User: A single histidine sits among the helix and loop residues of this site on a zinc ribbon domain-containing protein from Nocardioides. What does the site want from a minibinder?

Target: MTDREVWAEAAYKILGGVAGNYHAVVEYSQLGDEIQALSGVTTTRPVRSWIGSTLELVADRCVTEGIPPLTALVVRKDTGMVGETYDVVLTAIGADLIPDVMQREKHAAQSRLQCYQWANAEGLPPDGGRAALAPRLAASTARHAKLNPAPAKVCPKCNMALLPTGVCDSCY

Starting binder: QRTLLEELGPTDEELLVFAFHLEEEFGVNFDGRTSAEVIELMRRRLRAPNISPEERRIARDFFSLFRQ

Folding the sequences together gives this model.
């Protein structure tokens, strides 16, 4: 087996584990470290130079096996969103690439939900759950928001409509 | 007197994550908009001199956590 094939086998196992926890994701660099640790096959190359081609094999395998694309579970540390490497999923399923960052993350969030449902993830609600955008960072900021609550959701768009549901005390 | 946009100095990607936060926690709706449109809406609101104290607090809290 090539290093790429060994790494893809490890990635598949690791991502299968991540799918077992509702809304769990893994960062690209963390995944690269875990692949090398699990496989015992290491490299001095930066993760960005080999992780994309490795995840291509994972995405292709998911299509062949008829399971949801585990690749959607891999996100950037800085944004909590999928990167351009998500293109391997779109290519593997024969879909058009999605250059718009928000639309690509929305597609990936649905793919992640399918992964959690397929794995019967711990914490998955009985109704099948909901897609979550940038789930790691969103969960952290949501917990903070509950500890520091905004006003109750009230209609109006203040000028420029940034927070129409959370910001209307002055509009009253 | 600098705007909240100048104070926070967010990147385009940070503004998109903030927009997702607003959708999830406050029910803000960006359906039908592209990333570029959402980014501009966020920049315009953060640039506004009349942003309320509560909107200011929500933005400051989000970016404070995000930049830990």
């Amino acid at each position: 087996m090539t290093d790429r094939e060994v790494w893809a086998e490890a990635a598949y196992k690791i991502l299968g584990g991540v799918a077992g926890n509702y809304h769990a994701v893994v960062e690209y660099s963390q995944l690269g470290d875990e692949i090398q640790a699990l496989s015992g096959v290491t490299t001095t190359r930066p993760v960005r130079s080999w992780i994309g081609s490795t995840l291509e094999l994972v995405a292709d395998r998911c299509v062949t096996e008829g399971i949801p694309p585990l690749t959607a579970l891999v996100v950037r540390k800085d944004t909590g969103m999928v990167g351009e490497t998500y293109d391997v999923v779109l290519t593997a399923i024969g879909a058009d690439l999605i250059p718009d960052v928000m639309q690509r993350e929305k597609h990936a969030a649905q793919s992640r939900l399918q992964c959690y449902q397929w794995a019967n993830a711990e914490g998955l609600p009985p109704d099948g759950g909901r897609a979550a955008l940038a789930p790691r960072l969103a969960a952290s900021t949501a917990r903070h928001a509950k500890l520091n609550p905004a006003p109750a959701k009230v209609c109006p768009k203040c000028n420029m409509a940034l927070l129409p549901t959370g910001v209307c005390d002055s509009c009253y | 007197q600098r705007t909240l946009l100048e104070e926070l100095g967010p990147t385009d990607e940070e503004l998109l994550v903030f927009a997702f936060h607003l959708e999830e926690e406050f029910g803000v709706n960006f359906d039908g908009r592209t990333s570029a449109e959402v980014i501009e809406l966020m920049r315009r609101r953060l640039r506004a001199p009349n942003i309320s104290p509560e909107e200011r607090r929500i933005a400051r809290d989000f970016f404070s956590l995000f930049r830990q």

Model: Each mutant is compared with the baseline, the best design so far. All structures and binding outcomes here are computer predictions, not measurements.

User: How does binder Ala48 to Phe compare with the start?

Model: It probably matches it and is not kept. The binder shifts, but neither side chain at this loop position holds a lasting target contact.

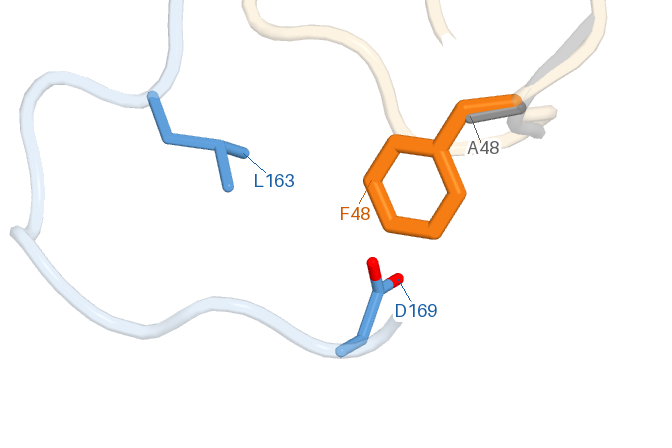
Ala48 to Phe near target Leu163 and Asp169, with the old binder overlaid on the new pose, the old side chain gray, the new orange and target residues blue. Only one of the repeated predictions is pictured each time, with dashes for its possible hydrogen bonds; the discussion ignores those that don't recur across predictions.

User: What does Leu16 to Ile do to complex formation?

Model: Complex formation is predicted to be favoured, making this the baseline. On binder helix 2, leucine rests against target Val101, while isoleucine, in a shifted pose, also reaches Met81 and Met102. Its different branching may fit this hydrophobic patch better.

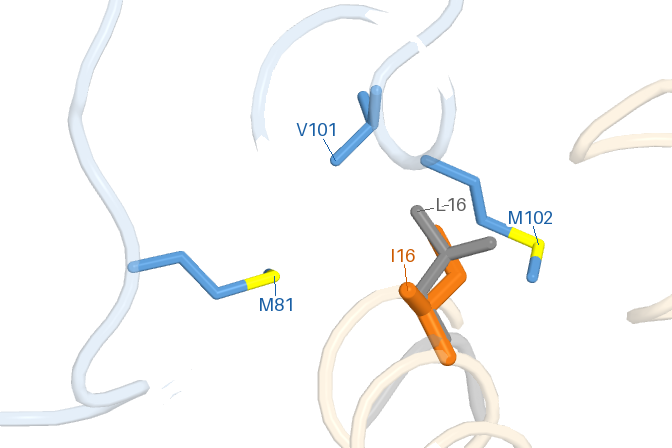
Leu16 to Ile, with target Met81, Val101 and Met102.

User: Characterise the effect of Glu23 to Arg.

Model: Unfavourable: predicted binding suffers. This helix 2 glutamate forms a salt bridge with target Lys106, whereas arginine only grazes target Leu133. A positive charge near the lysine is probably unwelcome.

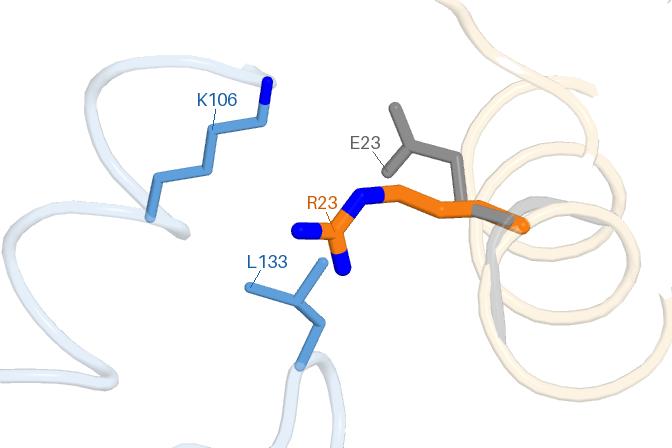
Glu23 to Arg, with target Lys106 and Leu133.

User: Suppose His21 to Tyr and Phe26 to Tyr come together. What happens?

Model: Little change is expected, so neither stays. On helix 2, Tyr21 loses histidine's hydrogen bond to target Thr141 but lies against Thr141 and Ala145. Tyr26 settles on target Ala150, which phenylalanine only brushes. Gains and losses may cancel.

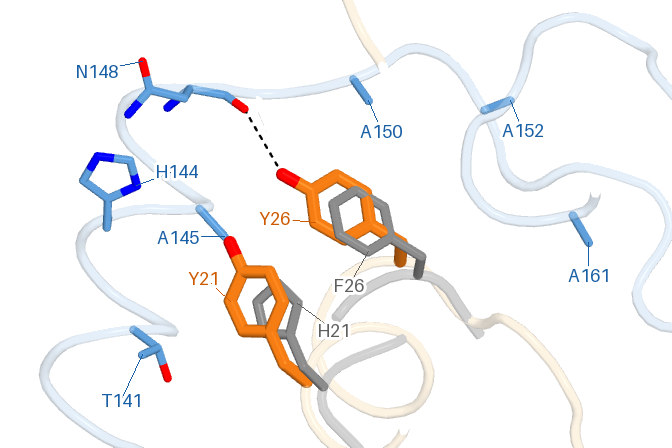
His21 to Tyr and Phe26 to Tyr, with target Thr141, Ala145 and Ala150.

User: How does Phe26 to Trp compare with the baseline?

Model: It probably underperforms. Tryptophan replaces glancing contacts with packing against target Asn148, Ala150 and Pro151, plus a hydrogen bond to the Asn148 backbone. These added contacts do not explain the decline.

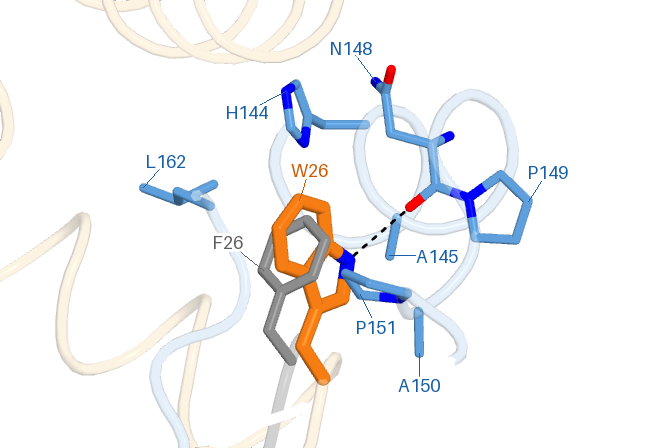
Phe26 to Trp, with target Asn148, Ala150 and Pro151.

User: Predict the outcome of Glu25 to Asn with Phe26 to Tyr.

Model: The complex is predicted to be favoured, and both swaps join the baseline. Asn25 keeps glutamate's contacts with target Ala142 and Ala145. Tyr26 goes beyond phenylalanine's light touch, lying against target Ala145, Pro149 and Ala150 and hydrogen bonding to the Asn148 backbone. A neutral amide and a hydroxyl-bearing ring may suit this uncharged stretch, but neither earns the credit alone.

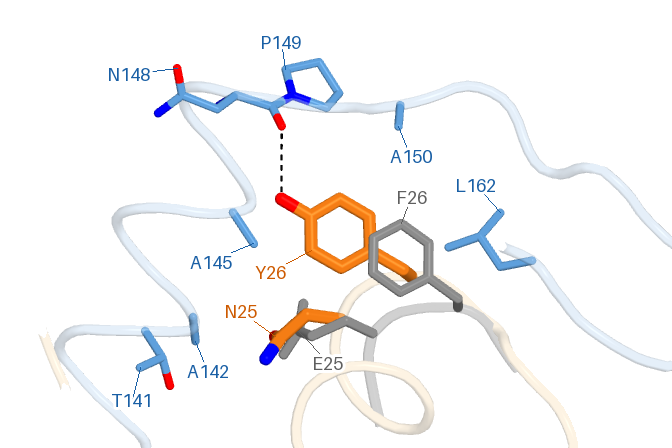
Glu25 to Asn and Phe26 to Tyr, with target Ala142, Ala145, Asn148 and Ala150.

User: What is the effect of Tyr26 to Ser with Asp61 to His?

Model: Strongly unfavourable: predicted binding suffers greatly, and the pose shifts. Serine loses the ring's contacts. On binder helix 4, His61 still meets target His144 but lacks aspartate's hydrogen bond to it. Either loss could matter.

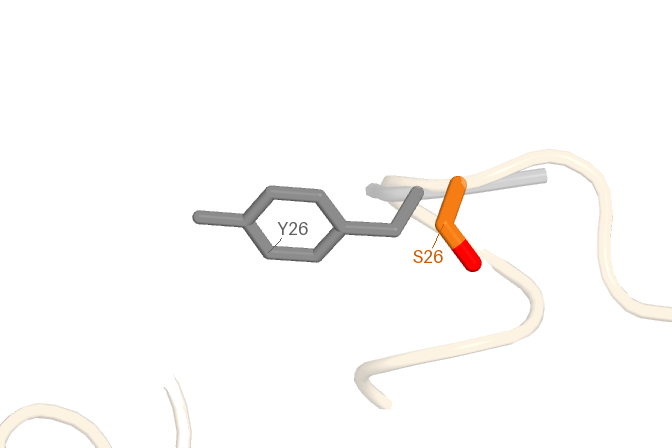
Tyr26 to Ser, with the old binder overlaid on the new pose.

User: What would happen with His21 to Asp and Val28 to Phe?

Model: Binding is expected to weaken sharply. Asp21 loses histidine's contact with target Thr141, loop residue Phe28 loses valine's with target Ala161, and the binder sits differently. The two effects cannot be separated.

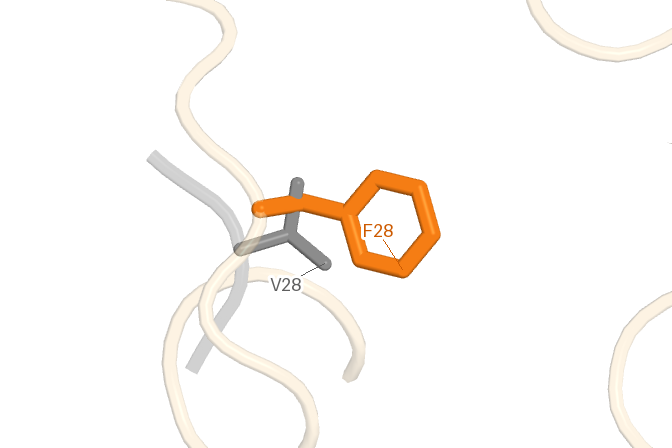
Val28 to Phe, with the old binder overlaid on the new pose.

User: After Glu55 to Phe, does binding change?

Model: No, it is predicted to stay level, so Glu55 remains. This helix 4 glutamate skims target Leu163, Pro164 and Thr165, while phenylalanine leans on Met160 without evident benefit.

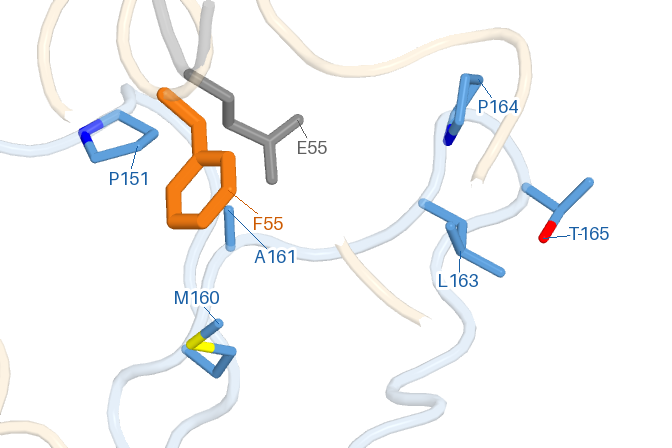
Glu55 to Phe, with target Met160, Leu163, Pro164 and Thr165.

User: Evaluate Asn50 to Tyr with Asp61 to Leu.

Model: This mutant probably underperforms the baseline. Loop residue Tyr50 gains contact with target Pro164, but Leu61 gives up the hydrogen bond and packing with target His144. Both mutants that replace Asp61 fare worse, suggesting that bond matters, though neither isolates it.

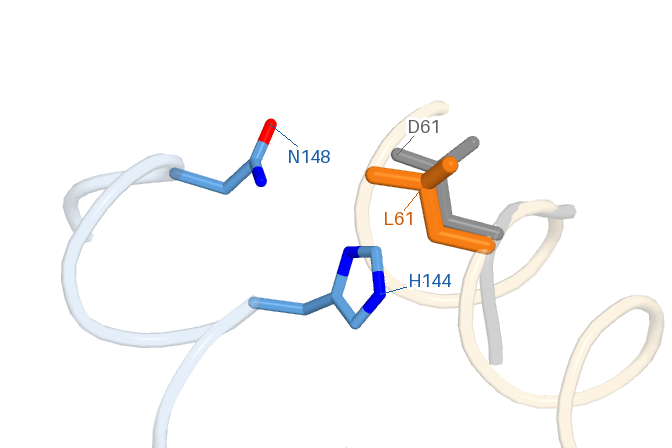
Asp61 to Leu, with target His144 and Asn148.

User: What do Asn50 to Glu and Glu55 to Phe do to complex formation?

Model: They are predicted to leave it about the same, and neither is kept. Glu50 reaches target Pro164, unlike asparagine, while Phe55 trades one set of faint contacts for another.

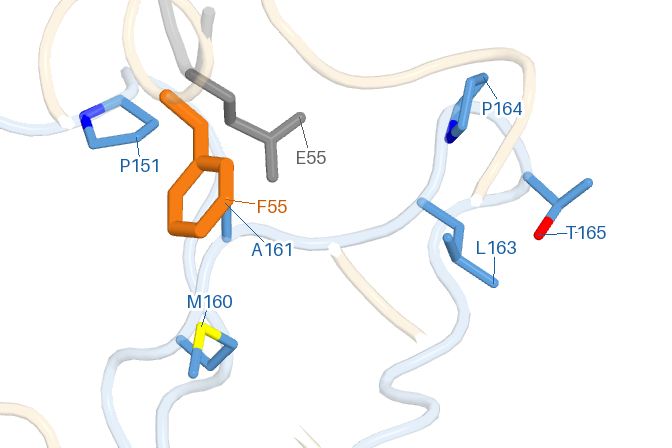
Glu55 to Phe, with target Pro151, Met160 and Ala161.

User: Characterise Ser35 to Phe.

Model: Very unfavourable: predicted binding falls steeply. On binder helix 3, serine hydrogen bonds to target Asp100 and the backbone of Val101 and Met102. The mutant cannot be placed reliably, plausibly because a bulky ring without a hydroxyl disrupts this network.

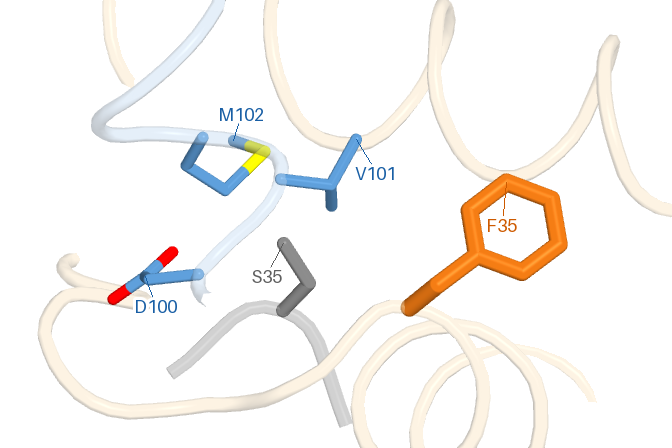
Ser35 to Phe, with target Asp100, Val101 and Met102.

User: Suppose Leu65 to Gln is introduced. What follows?

Model: Binding is expected to weaken. This helix 4 leucine nestles against target Thr141 and His144. Glutamine instead hydrogen bonds to the target's Leu137 backbone, apparently a poor exchange for nonpolar packing.

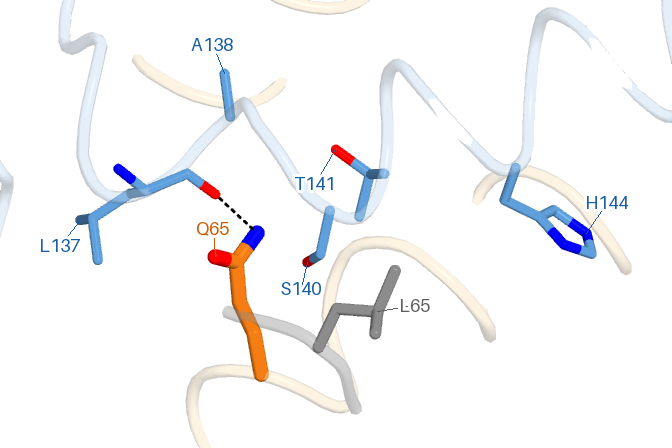
Leu65 to Gln, with target Leu137, Thr141 and His144.

User: After Leu41 to Phe, does binding rise, fall or hold?

Model: It is predicted to hold, so Leu41 stays. This helix 3 position exchanges contact with target Asp169 for Met160 and Ser170, seemingly an even trade.

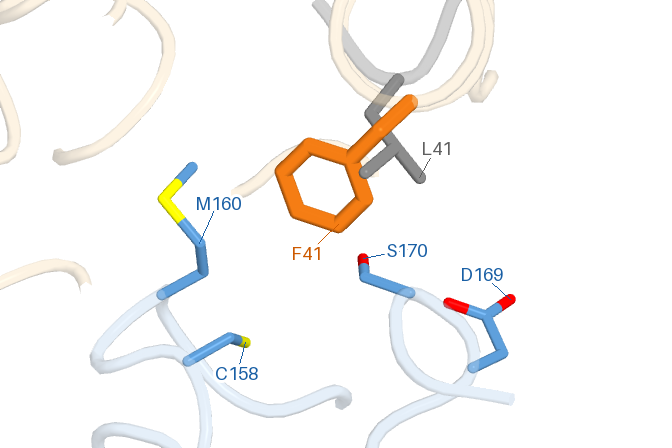
Leu41 to Phe, with target Met160, Asp169 and Ser170.

User: Does binding move after Phe66 to Tyr?

Model: Yes, predicted binding goes down. On helix 4, phenylalanine contacts target Thr79 and Leu137. Tyrosine keeps Leu137 and hydrogen bonds to the target's Asp78 backbone, but loses Thr79. The bond may not repay the cost of taking its hydroxyl out of water.

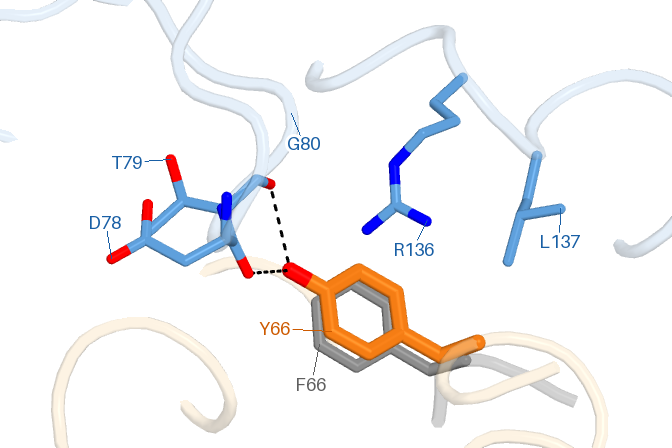
Phe66 to Tyr, with target Asp78, Thr79 and Leu137.

User: How does Glu13 to Gly compare with the baseline?

Model: It probably outperforms it and is carried forward. This helix 2 glutamate rests on target Thr79 and Met81 and forms a salt bridge with Arg76, but also lies near the target's negative Asp78. Glycine retains only faint contact, so relief from repulsion may outweigh what is lost.

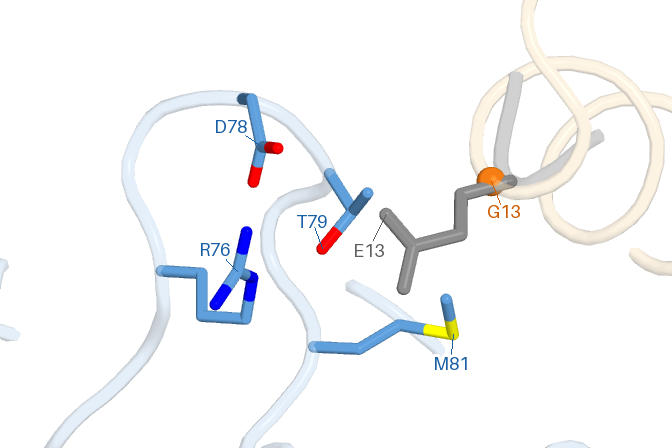
Glu13 to Gly, with target Arg76, Asp78, Thr79 and Met81.

User: Predict the outcome of Tyr26 to Trp with Gly27 to Asp.

Model: Complex formation is predicted to be disfavoured. In a shifted pose, Trp26 reaches target Pro151 but loses Ala145 and the hydrogen bond to Asn148. Binder loop position 27 makes no lasting contact either way. Tryptophan's earlier result suggests it is too large, though Asp27 may contribute.

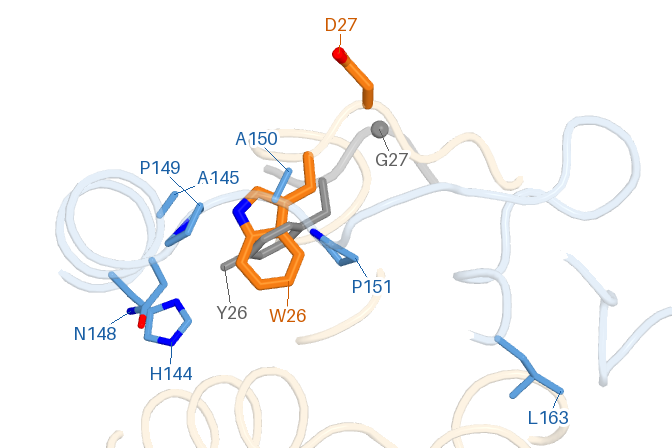
Tyr26 to Trp and Gly27 to Asp, with target Ala145, Asn148, Ala150 and Pro151.

User: What is the effect of Leu65 to Met?

Model: Neutral: predicted binding is essentially unaltered, and Leu65 stays. Although the pose shifts, methionine covers target Thr141 and His144 as leucine does, consistent with a preference for nonpolar side chains.

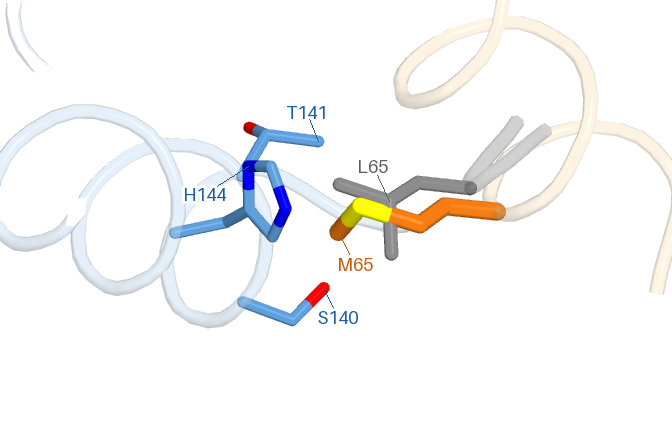
Leu65 to Met, with target Ser140, Thr141 and His144.

User: Which design ranks best overall, and what does it teach?

Model: The best combines Glu13 to Gly, Leu16 to Ile, Glu25 to Asn and Phe26 to Tyr. It is predicted to bind far better than the start, with a confidently modelled interface.

Its sequence: QRTLLEELGPTDGELIVFAFHLEENYGVNFDGRTSAEVIELMRRRLRAPNISPEERRIARDFFSLFRQ

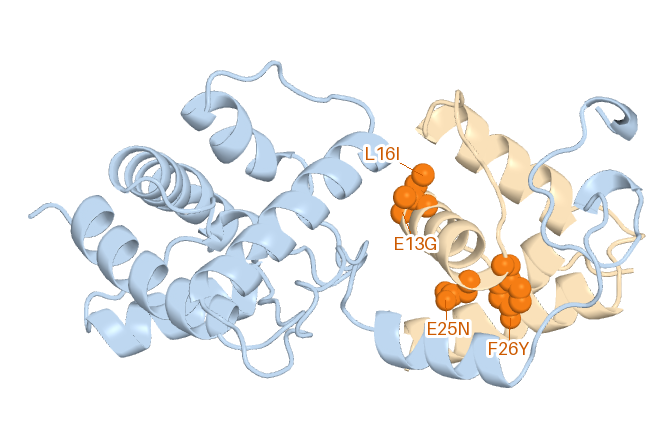
The whole final complex, with the target pale blue, the binder pale orange and side chains that differ from the start as orange spheres.

The predictions favour hydrophobic cover for the target's Met81, Val101 and Met102 patch, supplied by binder Ile16, Val17, Phe20 and Val38, with small, polar Ser35 hydrogen bonding alongside. Along the target helix from Leu137 to Ala145, they favour binder Phe66, leucine or methionine at 65, a ring at 21 and probably Asp61 as partner to the site's histidine, His144. Binder Asn25 and Tyr26, favoured as a pair, carry the interface towards target Asn148 and Ala150.

They argue against glutamate at binder position 13 near target Asp78, and arginine at 23 near target Lys106. They also disfavour a bulky ring at binder position 35, tryptophan at 26, and trading nonpolar packing for a hydrogen bond at 65 or 66.